# Editing an antibody against a Thiothrix endonuclease domain

The target is an endonuclease domain-containing protein from Thiothrix: MHRDLARNLRKNMTTPEQQLWATLRKRQLDGYRFRRQTPLGRYIADFVCLEARLVIELDGNHHHNQQGYDHERNHWMQQQNFRVLRFWNYEIQRHPETIIQQIRQALHHQS

The starting antibody Fv, numbered sequentially along each chain: VH: QVQLVQSGAEVKKPGASVKVSCKASGYTFTLHPLHWVRQAPGQGLEWMGTIIPYNGKTNYAQKFQGRVSMTRDTSTSTVYMELSSLRYEDTAVYYCARLPLGISYVDPNDDDLRQSYWGQGTLVTVSS VL: QSVLTQPASVSGSPGQSITISCTGTSSDIDAGFPVSWYQQHPGKAPKLMIYEVSKRPSGVSSRFSGSKSGNTASLTISGLQAEDEADYYCFSPGKGDTTVFGGGTKLTVL

The predicted pose of the binder on its target:
Amino acid sequence: MHRDLARNLRKNMTTPEQQLWATLRKRQLDGYRFRRQTPLGRYIADFVCLEARLVIELDGNHHHNQQGYDHERNHWMQQQNFRVLRFWNYEIQRHPETIIQQIRQALHHQS
Amino acid sequence: QVQLVQSGAEVKKPGASVKVSCKASGYTFTLHPLHWVRQAPGQGLEWMGTIIPYNGKTNYAQKFQGRVSMTRDTSTSTVYMELSSLRYEDTAVYYCARLPLGISYVDPNDDDLRQSYWGQGTLVTVSS
Amino acid sequence: QSVLTQPASVSGSPGQSITISCTGTSSDIDAGFPVSWYQQHPGKAPKLMIYEVSKRPSGVSSRFSGSKSGNTASLTISGLQAEDEADYYCFSPGKGDTTVFGGGTKLTVL
């Protein structure tokens, strides 16, 4: 069930997801491998780098009413030792270079 | 902690230019956009523009297009705002600010990305 | 070019609740762009009270809450106290990299 849903989501990516994927795919970002729409437990991650244990989630402009679900999802992923970065879709469009640098920082686990 | 420290007050004549600096510290300068906001005496906040320190890209409010220039120096973690052809109406306190970016880590103790940080403000007075 | 419209002033008595409105357009609030609220006391830099419509940064009292319906965002302050007397601004990004403050609302506590 989760694999079939993940496959369908991968076929129907939004424009911001396509834009981000174009930058992440094929180990383009410092050699790290990302997977898109990947089952993790009962959830589907928008993007994940398993080797860095980093999940990336994109929120649509109308996402603000889903805080409870997002809290439980993020907490579960943290319990599985994933770090989660969430971006609003409009940030990808406004500051694509800033967003990529935020992701790069997270991949290197540098503070 | 995150700090934004601005250059001191200035008095200018109409027609002149002013350049205000804002030095950032306590965070990775290139990861956050910086905003410039002004406030004339007794008036509200007026957004002037944003600069992205990573690549220097700017976005200006239409009212200031053609008179404002924002730049940055990544080696000193400093942004600059220059306003030209000054008028009496440009008398204001000018702020630089780091405002919340629409991103977050899932860390219940990390609130930095959900805060605003403002410089102390720079009074620019335009008088003859 | 986006415009965020706020009432010029609101007032309330200590202990009461008040609501400040911020009405935008289809190119900002109704398009789902997040709204922030800033408090400013005289002579001070603004302080963030609400981000992403309804979220509070650390250190902001739960008496402050935010909401949105259509193209109108609202800041509600319950249990009014004298120190809440200040100017309040809504703030939102919009389409085309636009960003704007509302005109501001002076809150008086009577």
């Amino acid at each position: 069930m989760h694999r079939d849903l993940a496959r369908n989501l991968r076929k129907n990516m939004t424009t911001p997801e396509q834009q981000l994927w174009a930058t992440l795919r094929k180990r383009q970002l410092d050699g790290y491998r990302f997977r898109r729409q990947t089952p993790l437990g009962r959830y589907i991650a928008d993007f994940v780098c398993l080797e860095a244990r980093l999940v990336i989630e994109l929120d649509g402009n109308h996402h603000h009413n889903q805080q409870g679900y997002d809290h439980e999802r993020n907490h579960w992923m943290q319990q599985q030792n994933f770090r989660v970065l969430r971006f609003w879709n409009y940030e990808i469009q406004r500051h694509p270079e800033t967003i990529i640098q935020q992701i790069r920082q997270a991949l290197h686990h540098q503070s | 902690q995150v700090q934004l420290v601005q250059s001191g007050a200035e008095v200018k004549k109409p027609g002149a230019s002013v350049k205000v600096s804002c030095k950032a510290s306590g965070y990775t300068f290139t990861l956050h956009p910086l905003h410039w906001v002004r406030q004339a005496p007794g008036q509200g906040l007026e957004w002037m523009g944003t600069i992205i320190p990573y690549n220097g890209k700017t976005n200006y409010a239409q009212k200031f297009q053609g008179r404002v220039s924002m730049t940055r120096d990544t080696s000193t973690s400093t942004v600059y705002m220059e306003l030209s052809s000054l008028r009496y109406e440009d008398t204001a306190v000018y702020y630089c600010a780091r405002l919340p970016l629409g991103i977050s880590y899932v860390d219940p103790n990390d609130d930095d990305l959900r805060q605003s940080y403002w410089g102390q403000g720079t009074l620019v007075t335009v008088s003859s | 070019q986006s415009v965020l419209t706020q009432p010029a002033s609101v007032s309330g008595s200590p202990g009461q609740s008040i609501t400040i409105s911020c009405t935008g357009t289809s190119s900002d609030i109704d398009a789902g762009f997040p709204v922030s609220w800033y408090q400013q006391h005289p002579g001070k830099a603004p302080k963030l009270m609400i981000y992403e419509v309804s979220k509070r940064p650390s250190g902001v009292s739960s008496r402050f809450s935010g909401s949105k319906s259509g193209n109108t965002a609202s800041l509600t302050i319950s249990g009014l106290q004298a120190e809440d007397e200040a100017d309040y601004y809504c703030f939102s990004p919009g389409k085309g990299d636009t960003t704007v403050f509302g005109g501001g609302t002076k809150l008086t506590v009577l």

Every structure and change in binding here is computed, not measured.

1. The first candidate combines heavy-chain Y54F/I103R with light-chain D30Q. Y54 hydrogen-bonds to target Q101, I103 nestles against target F87, I99 and Q102, and D30 grazes the target. With these edits, the predicted result is a loss of binding. F54 lacks the hydrogen bond, R103 makes only faint contact, and heavy-chain G102 loses its backbone bond to target W88. A charged arginine probably suits this largely hydrophobic patch poorly.

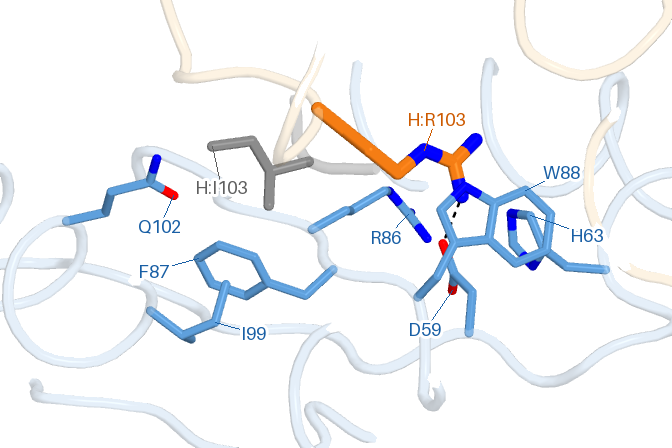
Heavy-chain I103R near target F87, I99 and Q102, with the old side chain gray, the new one orange and target residues blue. Dashes in these pictures mark polar contacts in a single prediction; the description keeps to bonds found in a majority of the models.

2. Next come heavy-chain Y54N/G102H and light-chain G94Q. Y54 lies against target E97 and Q101, while the glycines bond through their backbones, G102 to target W88 and E91, and G94 to target R94. With this set included, the binder is expected to underperform the parent sequence. The backbone bonds survive and H102 adds a hydrogen bond to target Y90, but N54 hardly reaches the target. These contacts leave the cause unclear.

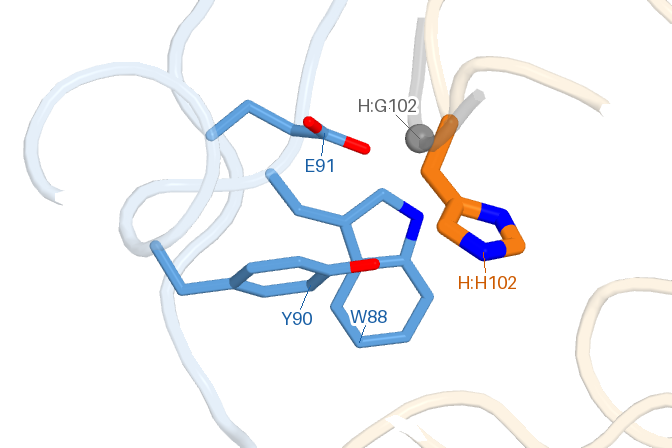
Heavy-chain G102H beside target W88, Y90 and E91.

3. Heavy-chain Y54H/L101H joins light-chain V53L. Besides Y54's contacts with target E97 and Q101, L101 rests on target E91; V53 has no stable partner. Predicted binding is greatly diminished. No reliable bound arrangement emerges, so contacts cannot explain the drop.

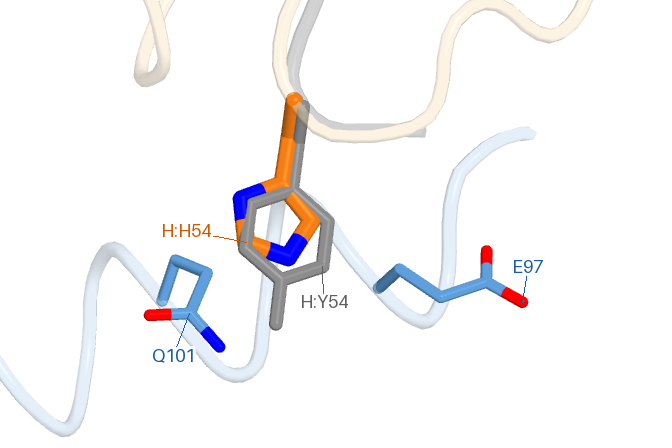
Heavy-chain Y54H near target E97 and Q101, with the variant overlaid on the earlier pose.

4. Heavy-chain Y105P replaces a tyrosine lying against target L85 and A106. The modelled result is essentially no change in binding, and the parent sequence stays. Proline only brushes target V84. Neighboring heavy-chain V106 gives up target N74 and Q78 but gains R83, and heavy-chain S104 settles against target R86, so the loop seems to compensate.

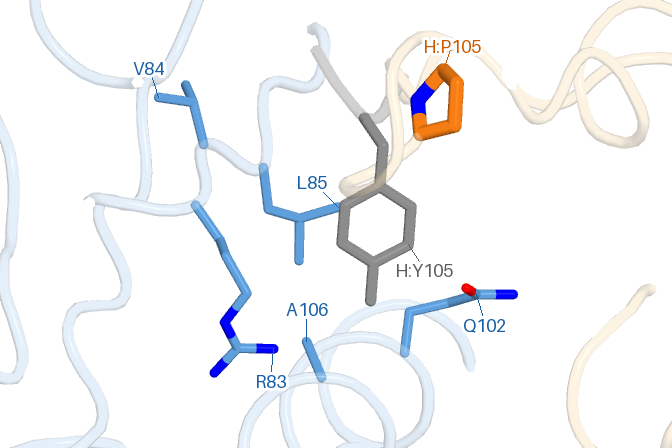
Heavy-chain Y105P near target V84, L85 and A106.

5. This candidate carries heavy-chain I52L/V106S and light-chain G32Q. I52 contacts target H95, V106 sits against target N74, Q78 and V84, and G32 skims target N61 and H62. So edited, the binder is predicted to trail the parent sequence. L52 loses H95, and Q32 makes little contact. S106 keeps a backbone bond to V84 but no longer fits against it or N74, perhaps because serine lacks valine's branch.

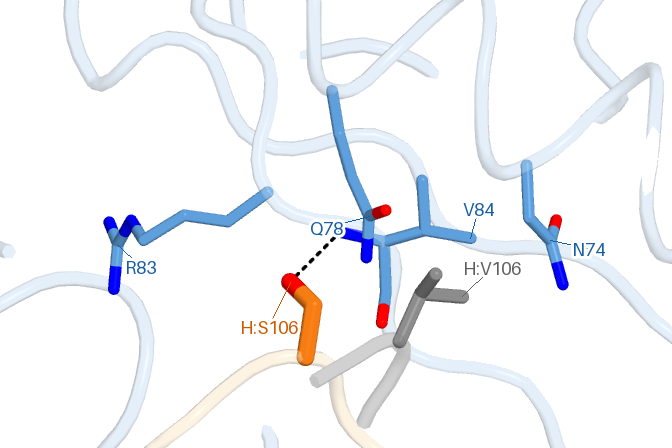
Heavy-chain V106S with target N74, Q78 and V84.

6. Heavy-chain H32F/P33Y/V106T alters H32, which grazes target Q102; P33, which meets target H95 and T98; and V106, beside target N74, Q78 and V84. Computed binding is enhanced, and this becomes the parent sequence. F32 stays peripheral, while Y33 keeps proline's partners and adds a hydrogen bond to target E91. T106 lets go of Q78 but holds N74 and V84, adding a bond to V84's backbone. Tyrosine's reach and threonine's branched, hydroxyl-bearing shape may both help.

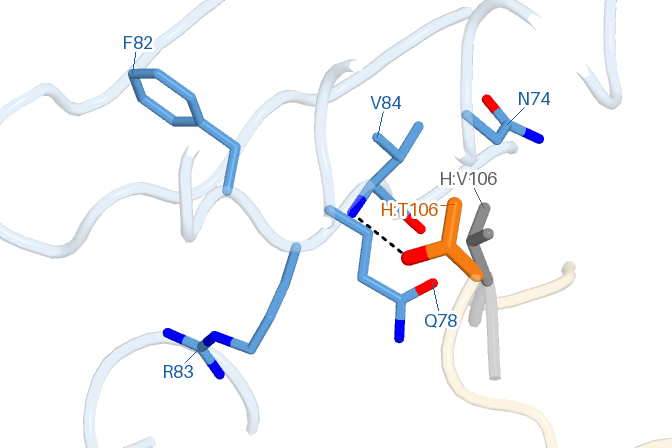
Heavy-chain V106T with target N74, Q78 and V84.

7. Heavy-chain L101A/I103M comes with light-chain K95R. L101 now leans on target Q102, I103 on target F87, I99 and Q102, and K95 just reaches target R94. The predicted result is a large loss of binding, with no dependable pose. Shrinking one hydrophobic side chain and making another more flexible may unsettle CDR-H3, the third heavy-chain binding loop.

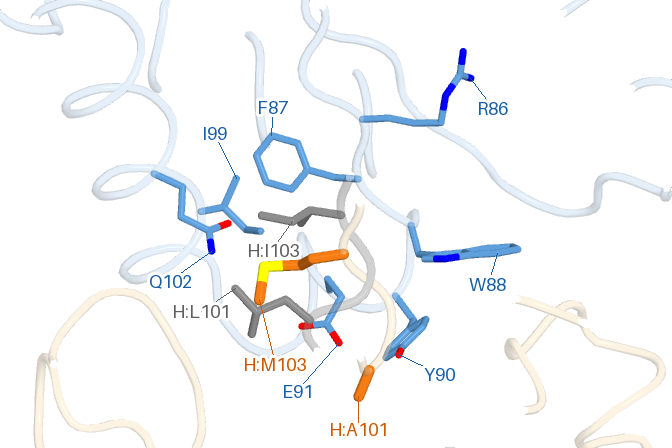
Heavy-chain L101A and I103M near target F87, I99 and Q102.

8. Next is heavy-chain L31T/Y54A/D107N. L31 contacts target Q101, Q102 and Q105, Y54 now only rests on Q101, and D107 has no lasting partner. With these included, the binder is expected to outbind the parent sequence, and replaces it. T31 keeps leucine's contacts, A54 meets target E97, and heavy-chain T28 and T30 engage target Q105 and Q101. N107 lies against target Q78 and R83 and bonds to the backbone of F82 and V84. Unlike aspartate, asparagine can donate side-chain hydrogen bonds, a plausible but unisolated contribution. Tyrosine at 54 is evidently dispensable here.

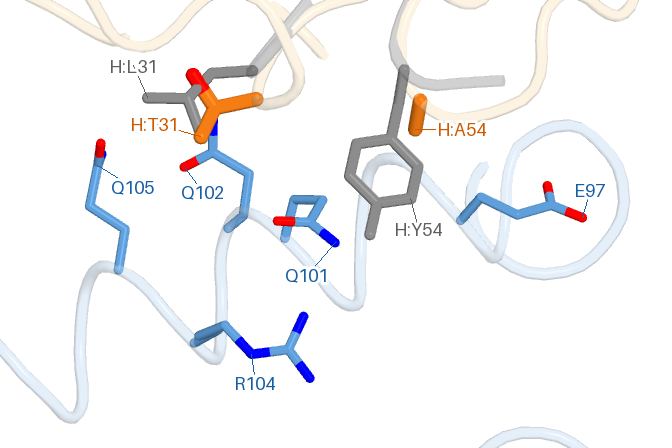
Heavy-chain L31T and Y54A near target E97, Q101, Q102 and Q105.

9. Light-chain F33L removes a ring that touches target N61 and Y90. Modelled binding is preserved, and the parent sequence stands. Leucine drops N61 but keeps Y90, suggesting that a nonaromatic hydrophobic side chain suffices there.

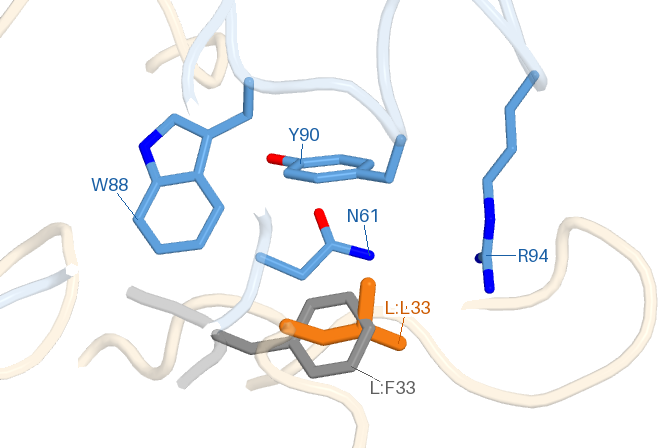
Light-chain F33L beside target N61 and Y90.

10. Heavy-chain T50A/I103E is paired with light-chain A31G. T50 makes no consistent target contact, I103 presses on target F87, and A31's backbone bonds to target H62. The computed result is a steep loss of binding, without a trustworthy complex. Placing a charge against F87's nonpolar ring is one likely cost.

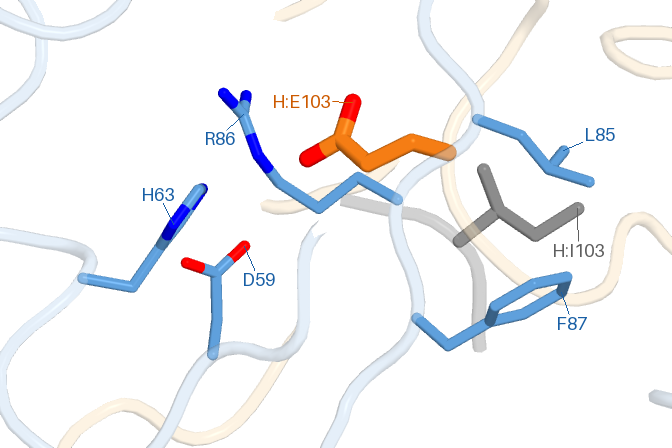
Heavy-chain I103E near target L85, R86 and F87.

11. Heavy-chain L101N/I103Q/N107M changes L101, against target T98 and Q102; I103, against target F87; and N107, bonded to the target backbone at F82 and V84. This binder is predicted to fall far behind the parent sequence. No convincing pose remains, possibly because hydrophobic positions turn polar while methionine cannot reproduce asparagine's side-chain bonds.

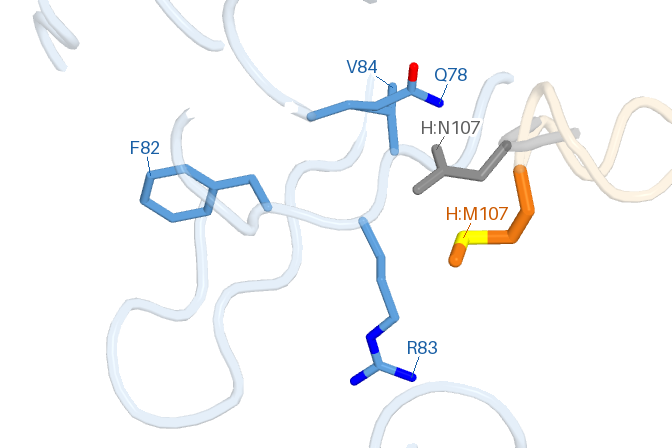
Heavy-chain N107M near target Q78, F82, R83 and V84.

12. Heavy-chain N55P/Y105I accompanies light-chain E52D. N55 hydrogen-bonds to target E97, and E52 to target W88. Y105 now lies along target N74, V84 and R86, bonding to Q78 and the R86 backbone. Predicted binding is sharply diminished. The pose shifts, all those bonds disappear, and P55 and I105 make only glancing contact, though D52 still touches W88. Since position 105 earlier tolerated proline, the combined losses may matter more than the missing ring.

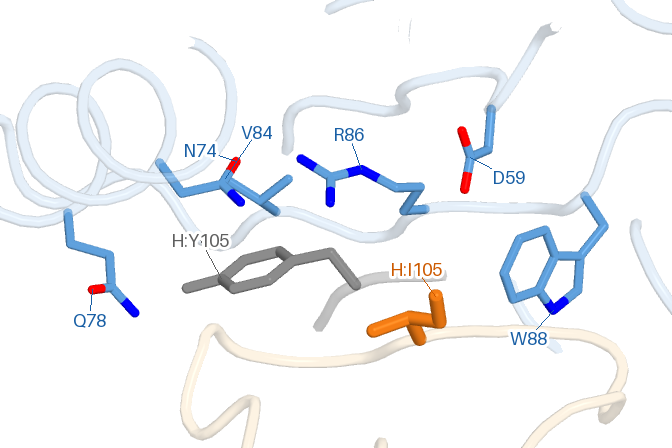
Heavy-chain Y105I near target N74, Q78, V84 and R86.

13. Heavy-chain P108I replaces a proline resting on target Q78. The modelled result is an improvement in binding, and the edit enters the parent sequence. I108 lies against target R83 and L85, and heavy-chain N107 gains a backbone-to-backbone bond with target V84, although heavy-chain Y105 loses its bond to Q78. Isoleucine probably supplies useful hydrophobic contact, while removing proline may free the loop to follow the target strand.

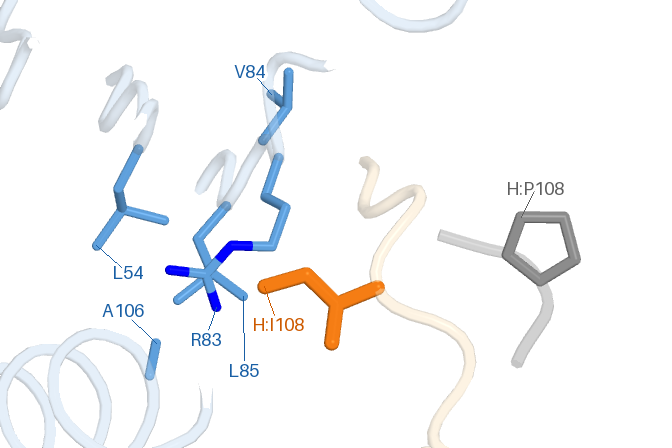
Heavy-chain P108I near target R83, V84 and L85, with the old binder overlaid on the new pose.

14. Heavy-chain Y105L/L113Y joins light-chain F33M. Y105 lies along target N74, V84 and R86, L113 grazes target Q102, and F33 contacts target Y90. With these included, the binder is expected to badly underperform the parent sequence. There is no reliable pose from which to tell why.

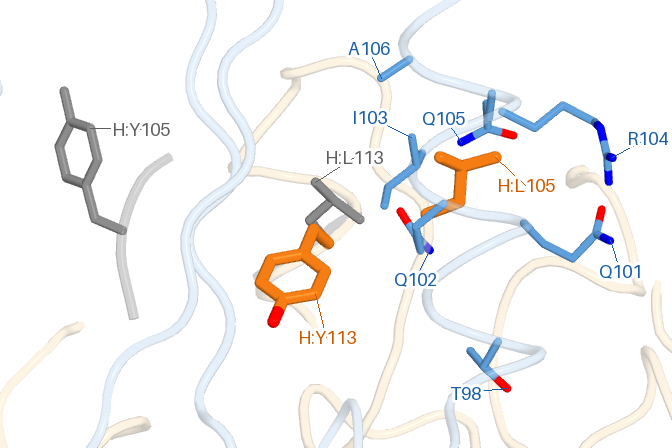
Heavy-chain Y105L and L113Y near target Q102, Q105 and A106, with the variant overlaid on the earlier pose.

The best design carries heavy-chain L31T/H32F/P33Y/Y54A/V106T/D107N/P108I and is predicted to bind far better than the start, with a confidently modelled interface: VH: QVQLVQSGAEVKKPGASVKVSCKASGYTFTTFYLHWVRQAPGQGLEWMGTIIPANGKTNYAQKFQGRVSMTRDTSTSTVYMELSSLRYEDTAVYYCARLPLGISYTNINDDDLRQSYWGQGTLVTVSS VL: QSVLTQPASVSGSPGQSITISCTGTSSDIDAGFPVSWYQQHPGKAPKLMIYEVSKRPSGVSSRFSGSKSGNTASLTISGLQAEDEADYYCFSPGKGDTTVFGGGTKLTVL

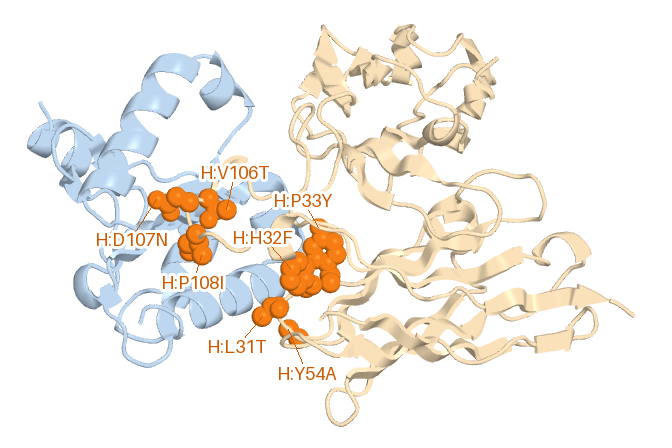
The final complex, with the target pale blue, the binder pale orange and changed side chains as orange spheres.

The predictions favor a CDR-H3 that runs along target R83 to W88, held by backbone hydrogen bonds. On the heavy chain, they favor hydrophobic L101 against target T98 and Q102, I103 against target F87, and I108 against target R83 and L85, with T106 and N107 bonding to the target backbone. Heavy-chain Y33 and N55 offer hydrogen bonds to target E91 and E97, while threonines at 28, 30 and 31 meet the target's glutamine-rich helix. The light chain supplies E52 for target W88, a hydrophobic residue at 33 for target Y90, and the G94 backbone for target R94.

The predictions discourage replacing heavy-chain L101 or I103, especially with polar or charged residues, and giving up the hydrogen bonds of heavy-chain N55 and N107 or light-chain E52. Those warnings all come from combined edits, so each position's share remains uncertain.